Shaping a minibinder against an Actinokineospora oxidoreductase domain

The target, from a GFO/IDH/MocA-like oxidoreductase domain-containing protein: MAERGPWAGANARWLSGALLGGPYSTSRWRHGGGALADVGPHVVDLLDAALGAVVDVPVAHHAEPDLWNVVLAHDSGATSALTLSMRMPLRPTVTEVDVYGDGGRLVLSGRATRADQCYALLLDDFTGMVRAGRVRHALDAGRGLRVQRTLDRVGAALAAV

The starting binder, 87 residues long: MSDEEIKKLIKEILEIVEEGESPEVAFYKVRKLIKKYVKELKDDEDKVLREIFENILKDLEEMKNTGNYNFVHYILIILPKFYPYYV

Predicted structure:
């Protein structure tokens, strides 16, 4: 992803009916926050990694059915847009993230690595961090906090409209 | 500590999140477990590992002050699923 950058923009769509009648449909906290609370962190984190830190939320809108549209401005000068819903009865589920710039277009689709392999990579990377004497990591809790702060800005932008 | 012992500490954190509790419940369980780790890691040879956990605790306390607990869900469930895209 980063090797073909810098990227000028991105578009993310994550549309499912997961809250209408699937394994997650009985989840209280997912119904309370909808797609923004559940899927938003994934998408914001990916856009942050691709385009840089989010510095502003020019547009945010929430409508039925659990439909969120957000525009993000990044410190690189890039702009991204995301559209999320977990109450959209689409078959198949839409999960599309593309980044674009001078390097062309890169579509980020599906996970290339199995979950157990991802956990093994995480654990190896953690022990490597310890052995190297590093006390911070780009993917540590500070990144999670940064993603959460971006979601708070989205919430503030939603309230101002 | 050996690599395997260190991995066991991280696996214990992951197990809490996989219990399926709400993000808030998982957050407080993870915070409690990491506080225990910091108390138990007193040897000089574990200074780096202790400092890493201390940094995690600082970030968790800041998240608590915002009222958002999704960090635990993000790190322990979501992040491993997308980790290869970052490295």
């Amino acid at each position: 992803m980063a090797e073909r950058g810098p990227w000028a923009g991105a578009n993310a769509r994550w549309l499912s009916g997961a809250l209408l009648g699937g394994p997650y449909s009985t989840s209280r906290w997912r119904h309370g926050g909808g797609a923004l609370a559940d899927v938003g962190p994934h998408v914001v984190d990916l856009l942050d990694a691709a385009l840089g830190a989010v510095v502003d939320v020019p547009v945010a809108h929430h409508a039925e059915p659990d439909l969120w549209n957000v525009v993000l401005a990044h410190d690189s000068g890039a702009t991204s847009a995301l559209t999320l819903s977990m109450r959209m009865p689409l078959r198949p589920t839409v999960t599309e993230v593309d980044v674009y710039g001078d390097g062309g277009r890169l579509v980020l689709s599906g996970r290339a690595t199995r979950a157990d392999q991802c956990y093994a990579l995480l654990l190896d990377d953690f022990t490597g961090m310890v052995r190297a004497g590093r006390v911070r990591h780009a993917l540590d809790a500070g990144r999670g906090l940064r993603v959460q702060r971006t979601l708070d800005r989205v919430g503030a932008a939603l309230a101002a409209v | 500590m050996s690599d395997e012992e260190i991995k066991k500490l991280i696996k214990e954190i992951l197990e809490i999140v996989e219990e399926g509790e709400s993000p808030e419940v998982a957050f407080y369980k993870v915070r409690k477990l990491i506080k225990k780790y910091v108390k138990e890691l007193k040897d000089d040879e574990d200074k780096v590992l202790r400092e890493i956990f201390e940094n995690i605790l600082k970030d968790l306390e800041e998240m608590k002050n915002t009222g958002n607990y999704n960090f635990v869900h993000y790190i322990l469930i979501i992040l491993p699923k997308f980790y290869p895209y970052y490295v």

The site is largely helical. Binder helices 1 and 3 cover a greasy patch formed by the target's L123, F126 and V130, edged by charged D124 and R131. Helix 3 continues past the target's A141 and L145, while other parts of the binder reach W29 and H42.

All structures and binding effects here are model predictions, and experiments might show otherwise. Each candidate is built from and compared with the working design, the best so far. Mutations always refer to the binder.

Does N70F+P80L cost us predicted binding? Result: Yes, a great deal, and no reliable complex emerges. N70 in helix 4 only grazes the target's A37 and Q148, and loop residue P80 has no stable contact. Phenylalanine may crowd the site, or losing proline's rigidity may unsettle the loop.

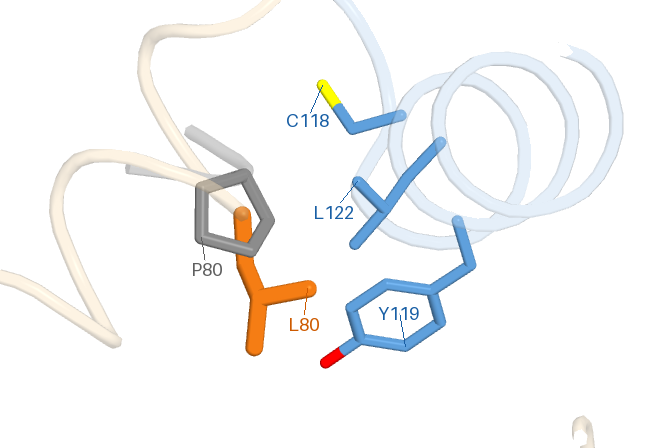
P80L near the target's C118, Y119 and L122, with the old side chain gray, the new one orange and target residues blue. Throughout, dashed lines are the polar contacts of just the one model drawn; the text follows the consensus of the predictions, so the two can differ.

If F71L+P80Y were adopted, would it be worth keeping? Result: No, predicted binding falls sharply, with no dependable placement. F71 in helix 4 rests against the target's A141, and a smaller leucine may cover it less well. The loop proline is also replaced, so the blame cannot be assigned.

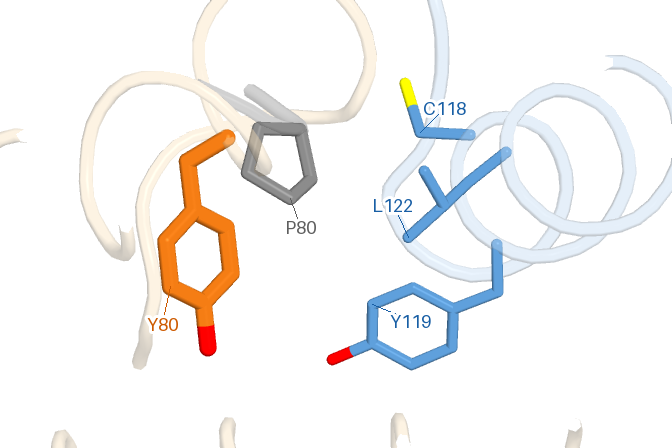
P80Y near the target's C118, Y119 and L122.

Gain, loss or no change from D3E+K7H? Result: A large predicted loss, leaving the binding mode uncertain. In helix 1, D3 and K7 form salt bridges to the target's R131 and D124 respectively. Glutamate keeps the charge but lengthens the reach, while histidine is shorter than lysine and mostly neutral, so either pairing could suffer.

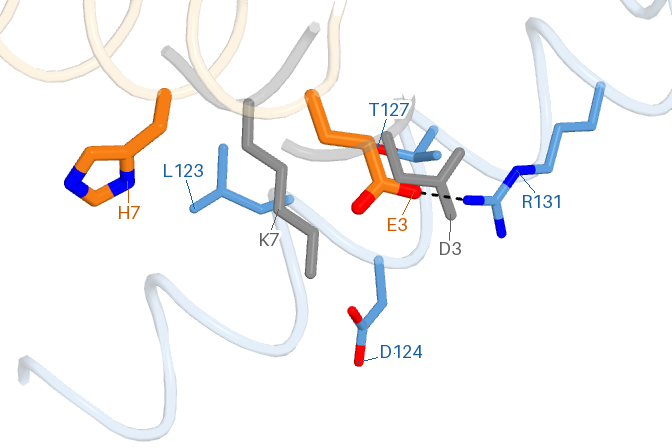
D3E and K7H with the target's L123, D124, T127 and R131.

What happens to binding in the P23F+L49M variant? Result: It likely drops steeply, and no convincing complex forms. P23 in helix 2 lies against the target's W29, and L49 in helix 3 against F126 and V130. Both replacements are hydrophobic, which suggests that shape matters as well as greasiness.

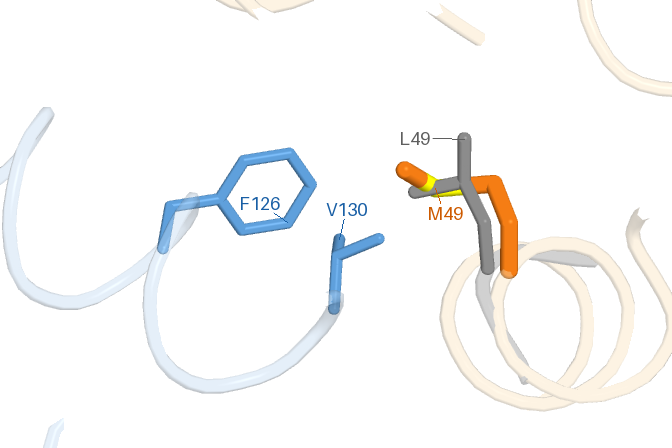
L49M with the target's F126 and V130.

Does I52L+P80Y cost us anything? Result: Yes, predicted binding declines. In helix 3, L52 keeps isoleucine's contacts with the target's F126, M129, V130 and V135, while Y80 finds A115 and the binder shifts. The contacts do not explain the decline, but they show that P80Y still permits a complex.

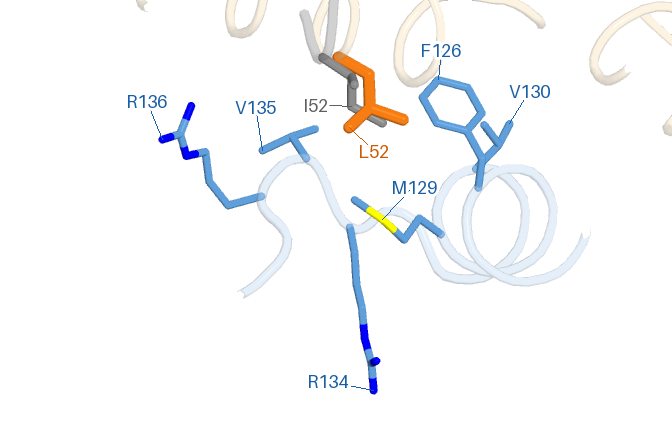
I52L with the target's F126, M129, V130 and V135.

Would K7A+P80S be worth keeping? Result: No, predicted binding is far weaker, and the binder cannot be placed reliably. Alanine cannot replace K7's salt bridge to the target's D124 and offers less surface to L123 and T127. Serine may also loosen the loop.

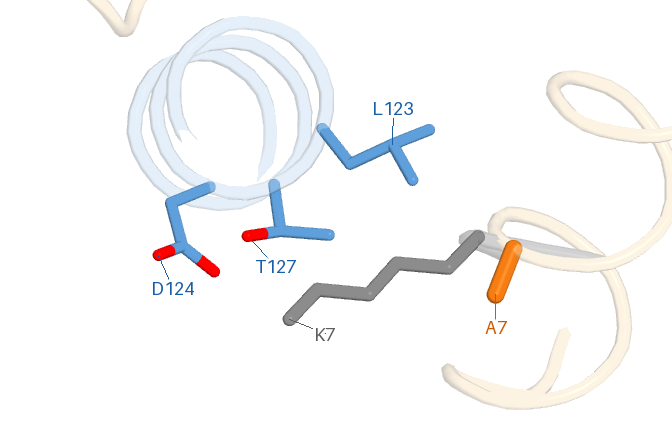
K7A, laid onto the earlier design's pose, with the target's L123, D124 and T127.

Gain, loss or no change from I52Q+M63F? Result: A heavy predicted loss, with no trustworthy pose. Glutamine brings a polar amide to I52's hydrophobic seat by the target's F126 and M129, a plausible penalty. Further along helix 3, a rigid ring replaces the flexible M63 that meets the target's L145.

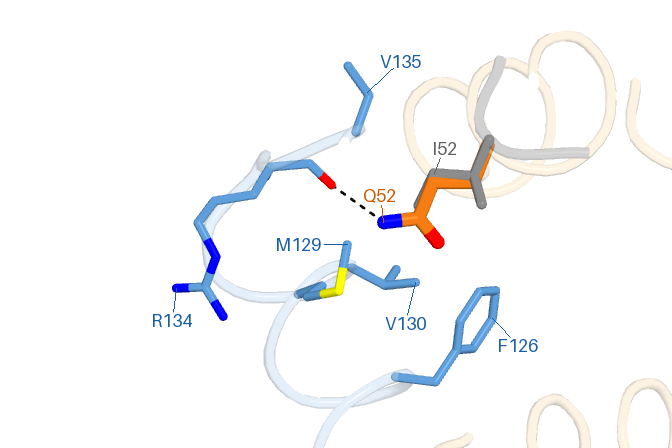
I52Q with the target's F126, M129, V130 and V135.

What happens to binding with L14F+N55F? Result: It likely stays put. In helix 1, F14 keeps the target's Y119 and adds L122. In helix 3, F55 lies against the target's V135 and R136 but gives up asparagine's hydrogen bond to the V135 backbone. These effects may cancel, and neither mutation is kept.

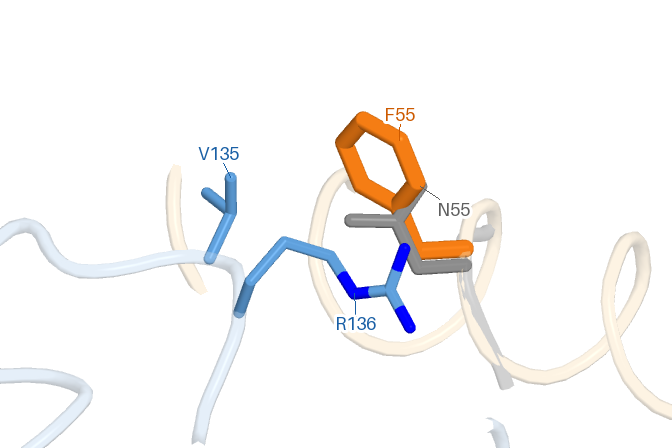
N55F with the target's V135 and R136.

Is there a binding cost to D3K+I77K? Result: Yes, a large predicted one, and the complex is unresolved. Lysine at position 3 turns attraction to the target's R131 into likely repulsion. Loop residue I77 has no lasting target contact here, though a charge there could disturb the loop.

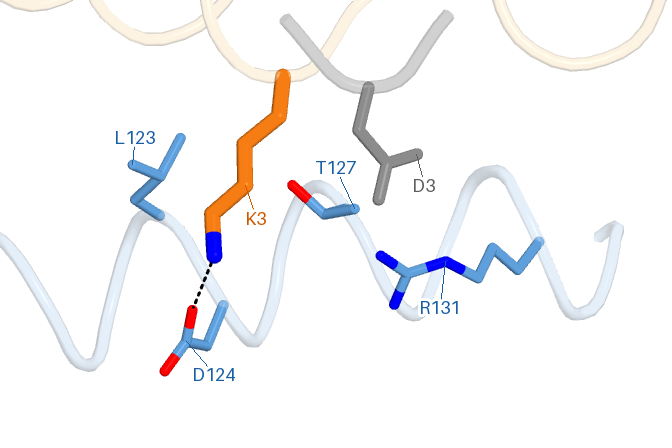
D3K with the target's L123, D124, T127 and R131.

If L49D+I56R were adopted, would it help? Result: No, predicted binding plunges, with no credible docking. Aspartate puts a charge where L49 meets the target's F126 and V130, and burying it would be costly. Arginine adds another charge to helix 3, where I56 only brushes the target's A141.

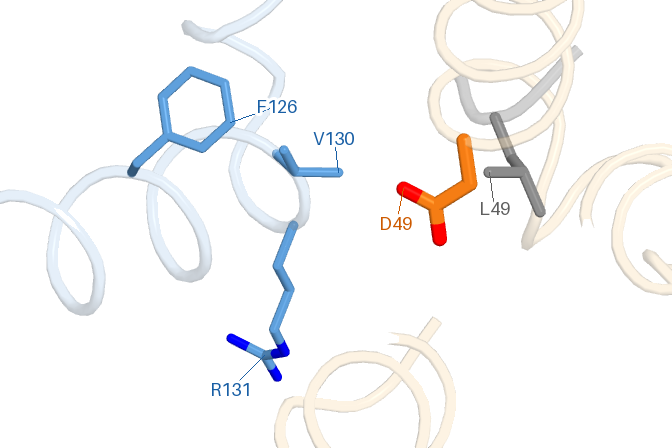
L49D with the target's F126, V130 and R131.

Gain, loss or no change from N70L+F82Y? Result: A predicted gain. L70 settles against the target's A37, which asparagine only skimmed, and loop residue Y82 reaches H42, where phenylalanine had no stable partner. The binder's F71 also meets Q148, and its Y74 trades G144 for a hydrogen bond to D38. A closer fit here may explain the gain, and both mutations enter the working design.

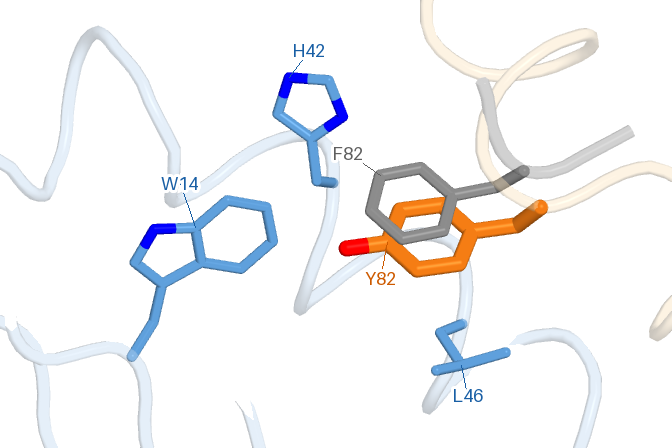
F82Y with the target's W14, H42 and L46.

What happens to binding in the K11V+G20M variant? Result: It likely goes down. V11 in helix 1 retains lysine's contact with the target's L123, but loop residue M20 loses glycine's backbone hydrogen bond to W29. The binder's S22 also leaves W29, and Y74 loses its bond to D38. Glycine may allow a turn that methionine disfavors.

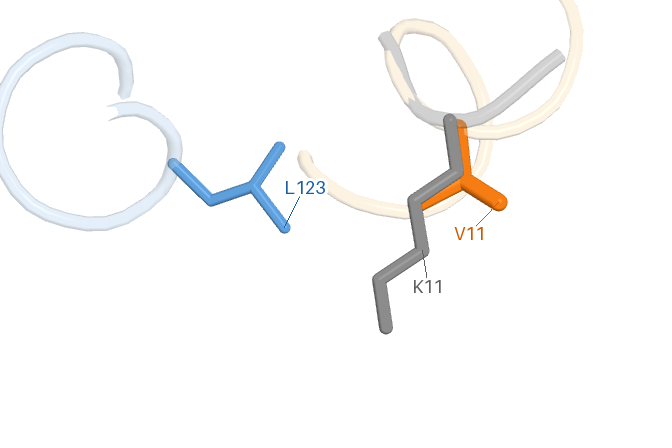
K11V with the target's L123.

Does S2K+F53Y cost us binding? Result: Yes, the predicted loss is large. Near the N-terminus, K2 loses serine's faint contact with the target's R131, which may repel it. In helix 3, Y53 only grazes the target's F126, where phenylalanine sat snugly, perhaps because the hydroxyl suits this patch poorly. The binder's K7 also loses its salt bridge to D124.

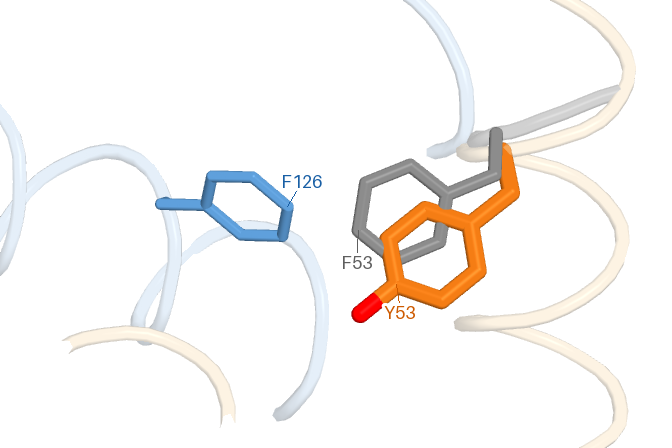
F53Y with the target's F126.

Would D59Y+I78F be worth adopting? Result: Yes, predicted binding improves. D59 in helix 3 forms a salt bridge to the target's R136 but sits near the like-charged D140. Tyrosine gives up both and lies across A141, G142 and L145. In the loop, I78 touches the target's H42, whereas F78 nestles among P41, D45, L139, G144 and V147 and forms a backbone hydrogen bond with L139. The binder shifts and F53 leaves the target's F126, but the broader packing seems to compensate. Both mutations join the working design.

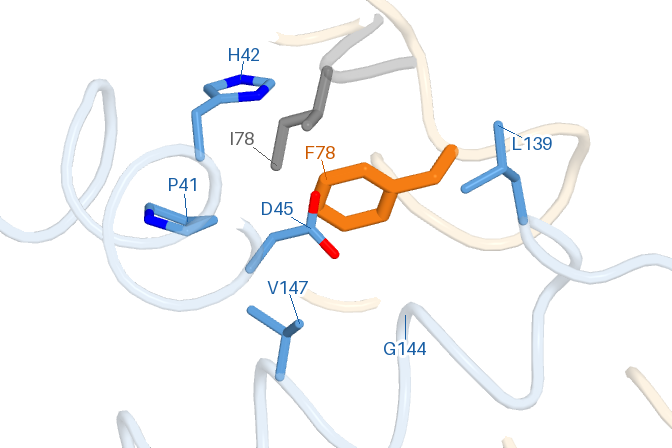
I78F with the target's P41, H42, D45, L139, G144 and V147, the old binder laid onto the new pose.

Gain, loss or no change from L49A+L79N? Result: A large predicted loss. A49 loses the target's F126 and scarcely reaches V130, probably leaving a gap. In the loop, N79 exchanges a marginal contact with the target's L122 for one with L139. The salt bridge from the binder's K7 to D124 also disappears.

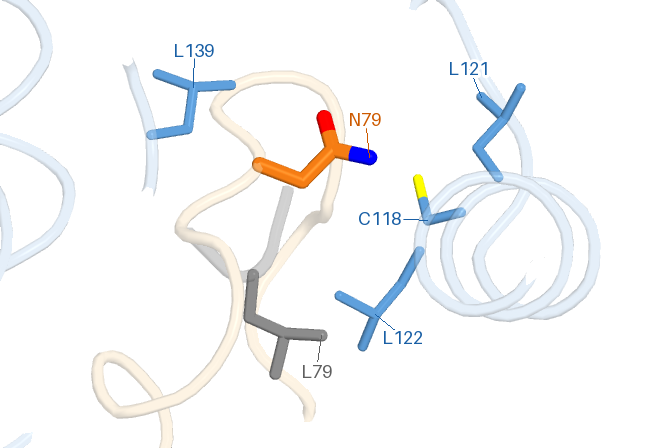
L79N with the target's C118, L121, L122 and L139, the old binder laid onto the new pose.

What happens to binding with Y59T+K81L? Result: It likely falls. T59 keeps the target's A141 and L145 but loses G142. Loop residue L81 removes a positive charge near the target's R30, yet only brushes C118. Any electrostatic relief may be outweighed by losing tyrosine's broad ring.

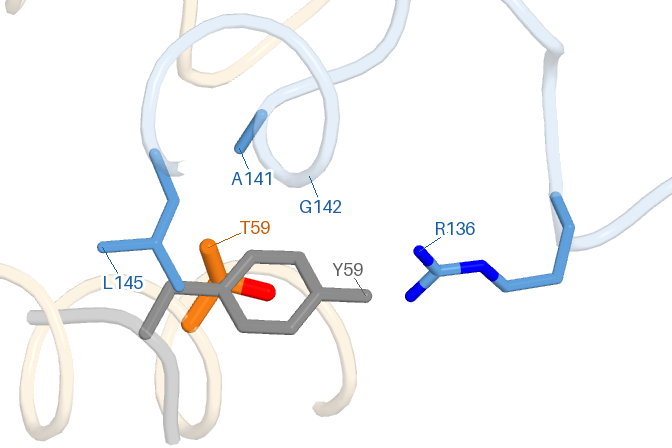
Y59T with the target's R136, A141, G142 and L145.

Does F71M+Y86A carry a cost? Result: Yes, predicted binding is much weaker. M71 stays beside the target's G144 and Q148, adding a backbone hydrogen bond to the latter, but swaps L145 for V147. Near the C-terminus, A86 loses tyrosine's contact with the target's L46. The binder's Y59 also leaves L145, so reduced aromatic packing is a plausible cause.

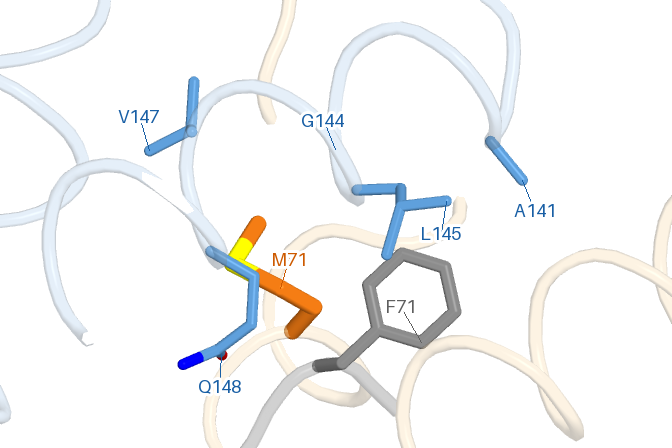
F71M with the target's G144, L145, V147 and Q148.

If I52V+Y59E were adopted, would it be worth keeping? Result: No, predicted binding declines. V52 touches the same target residues as isoleucine, F126, M129 and V135, with less bulk. E59 restores the salt bridge to the target's R136, but sits near D140 and loses L145. Packing may be worth more here than the ion pair, though valine could share the blame.

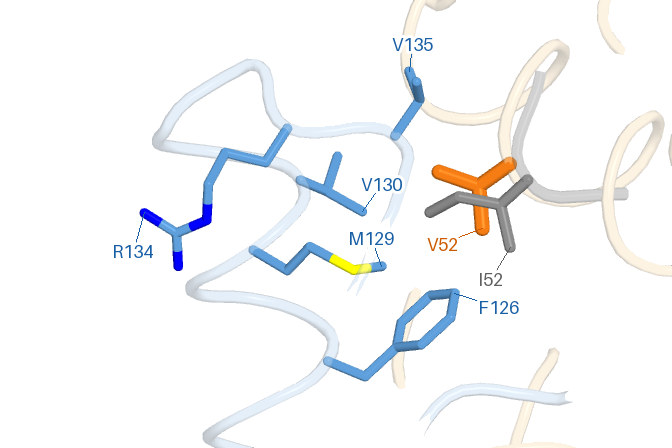
I52V with the target's F126, M129, V130 and V135.

The best design overall carries D59Y+N70L+I78F+F82Y. It has a confidently modelled interface and is predicted to bind far better than the start.

Its sequence: MSDEEIKKLIKEILEIVEEGESPEVAFYKVRKLIKKYVKELKDDEDKVLREIFENILKYLEEMKNTGNYLFVHYILIFLPKYYPYYV

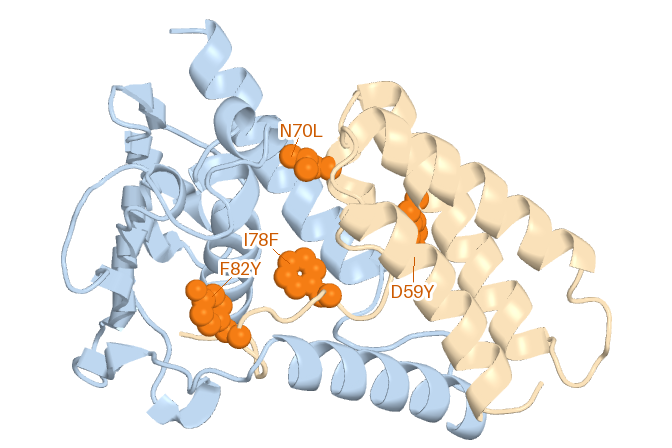
The whole final complex, with the target pale blue, the binder pale orange and the side chains that differ from the start as orange spheres.

What does this target want? Mutations came in pairs, so single-position preferences are inferences. The predictions favor well-fitted hydrophobic side chains, binder I6, I10, L49 and I52, around the target's F126. At the edge they favor acidic D3 facing R131 and basic K7 facing D124.

They also favor aromatic Y59 and F71 over the target's helix around L145, F78 beside P41 and L139, L70 against A37, and Y86 against L46. Y82 arrives with a predicted gain, though its H42 contact does not persist in the final complex. Binder E62 and N68 supply polar partners for the target's R149, Q148 and D152.

The predictions argue against charged, polar or smaller residues at binder positions 49 and 52, disturbing the edge salt bridges, and giving up the rings at 59, 71 and 86. G20 and P80 also seem best left alone, since every candidate replacing either is predicted to bind less well.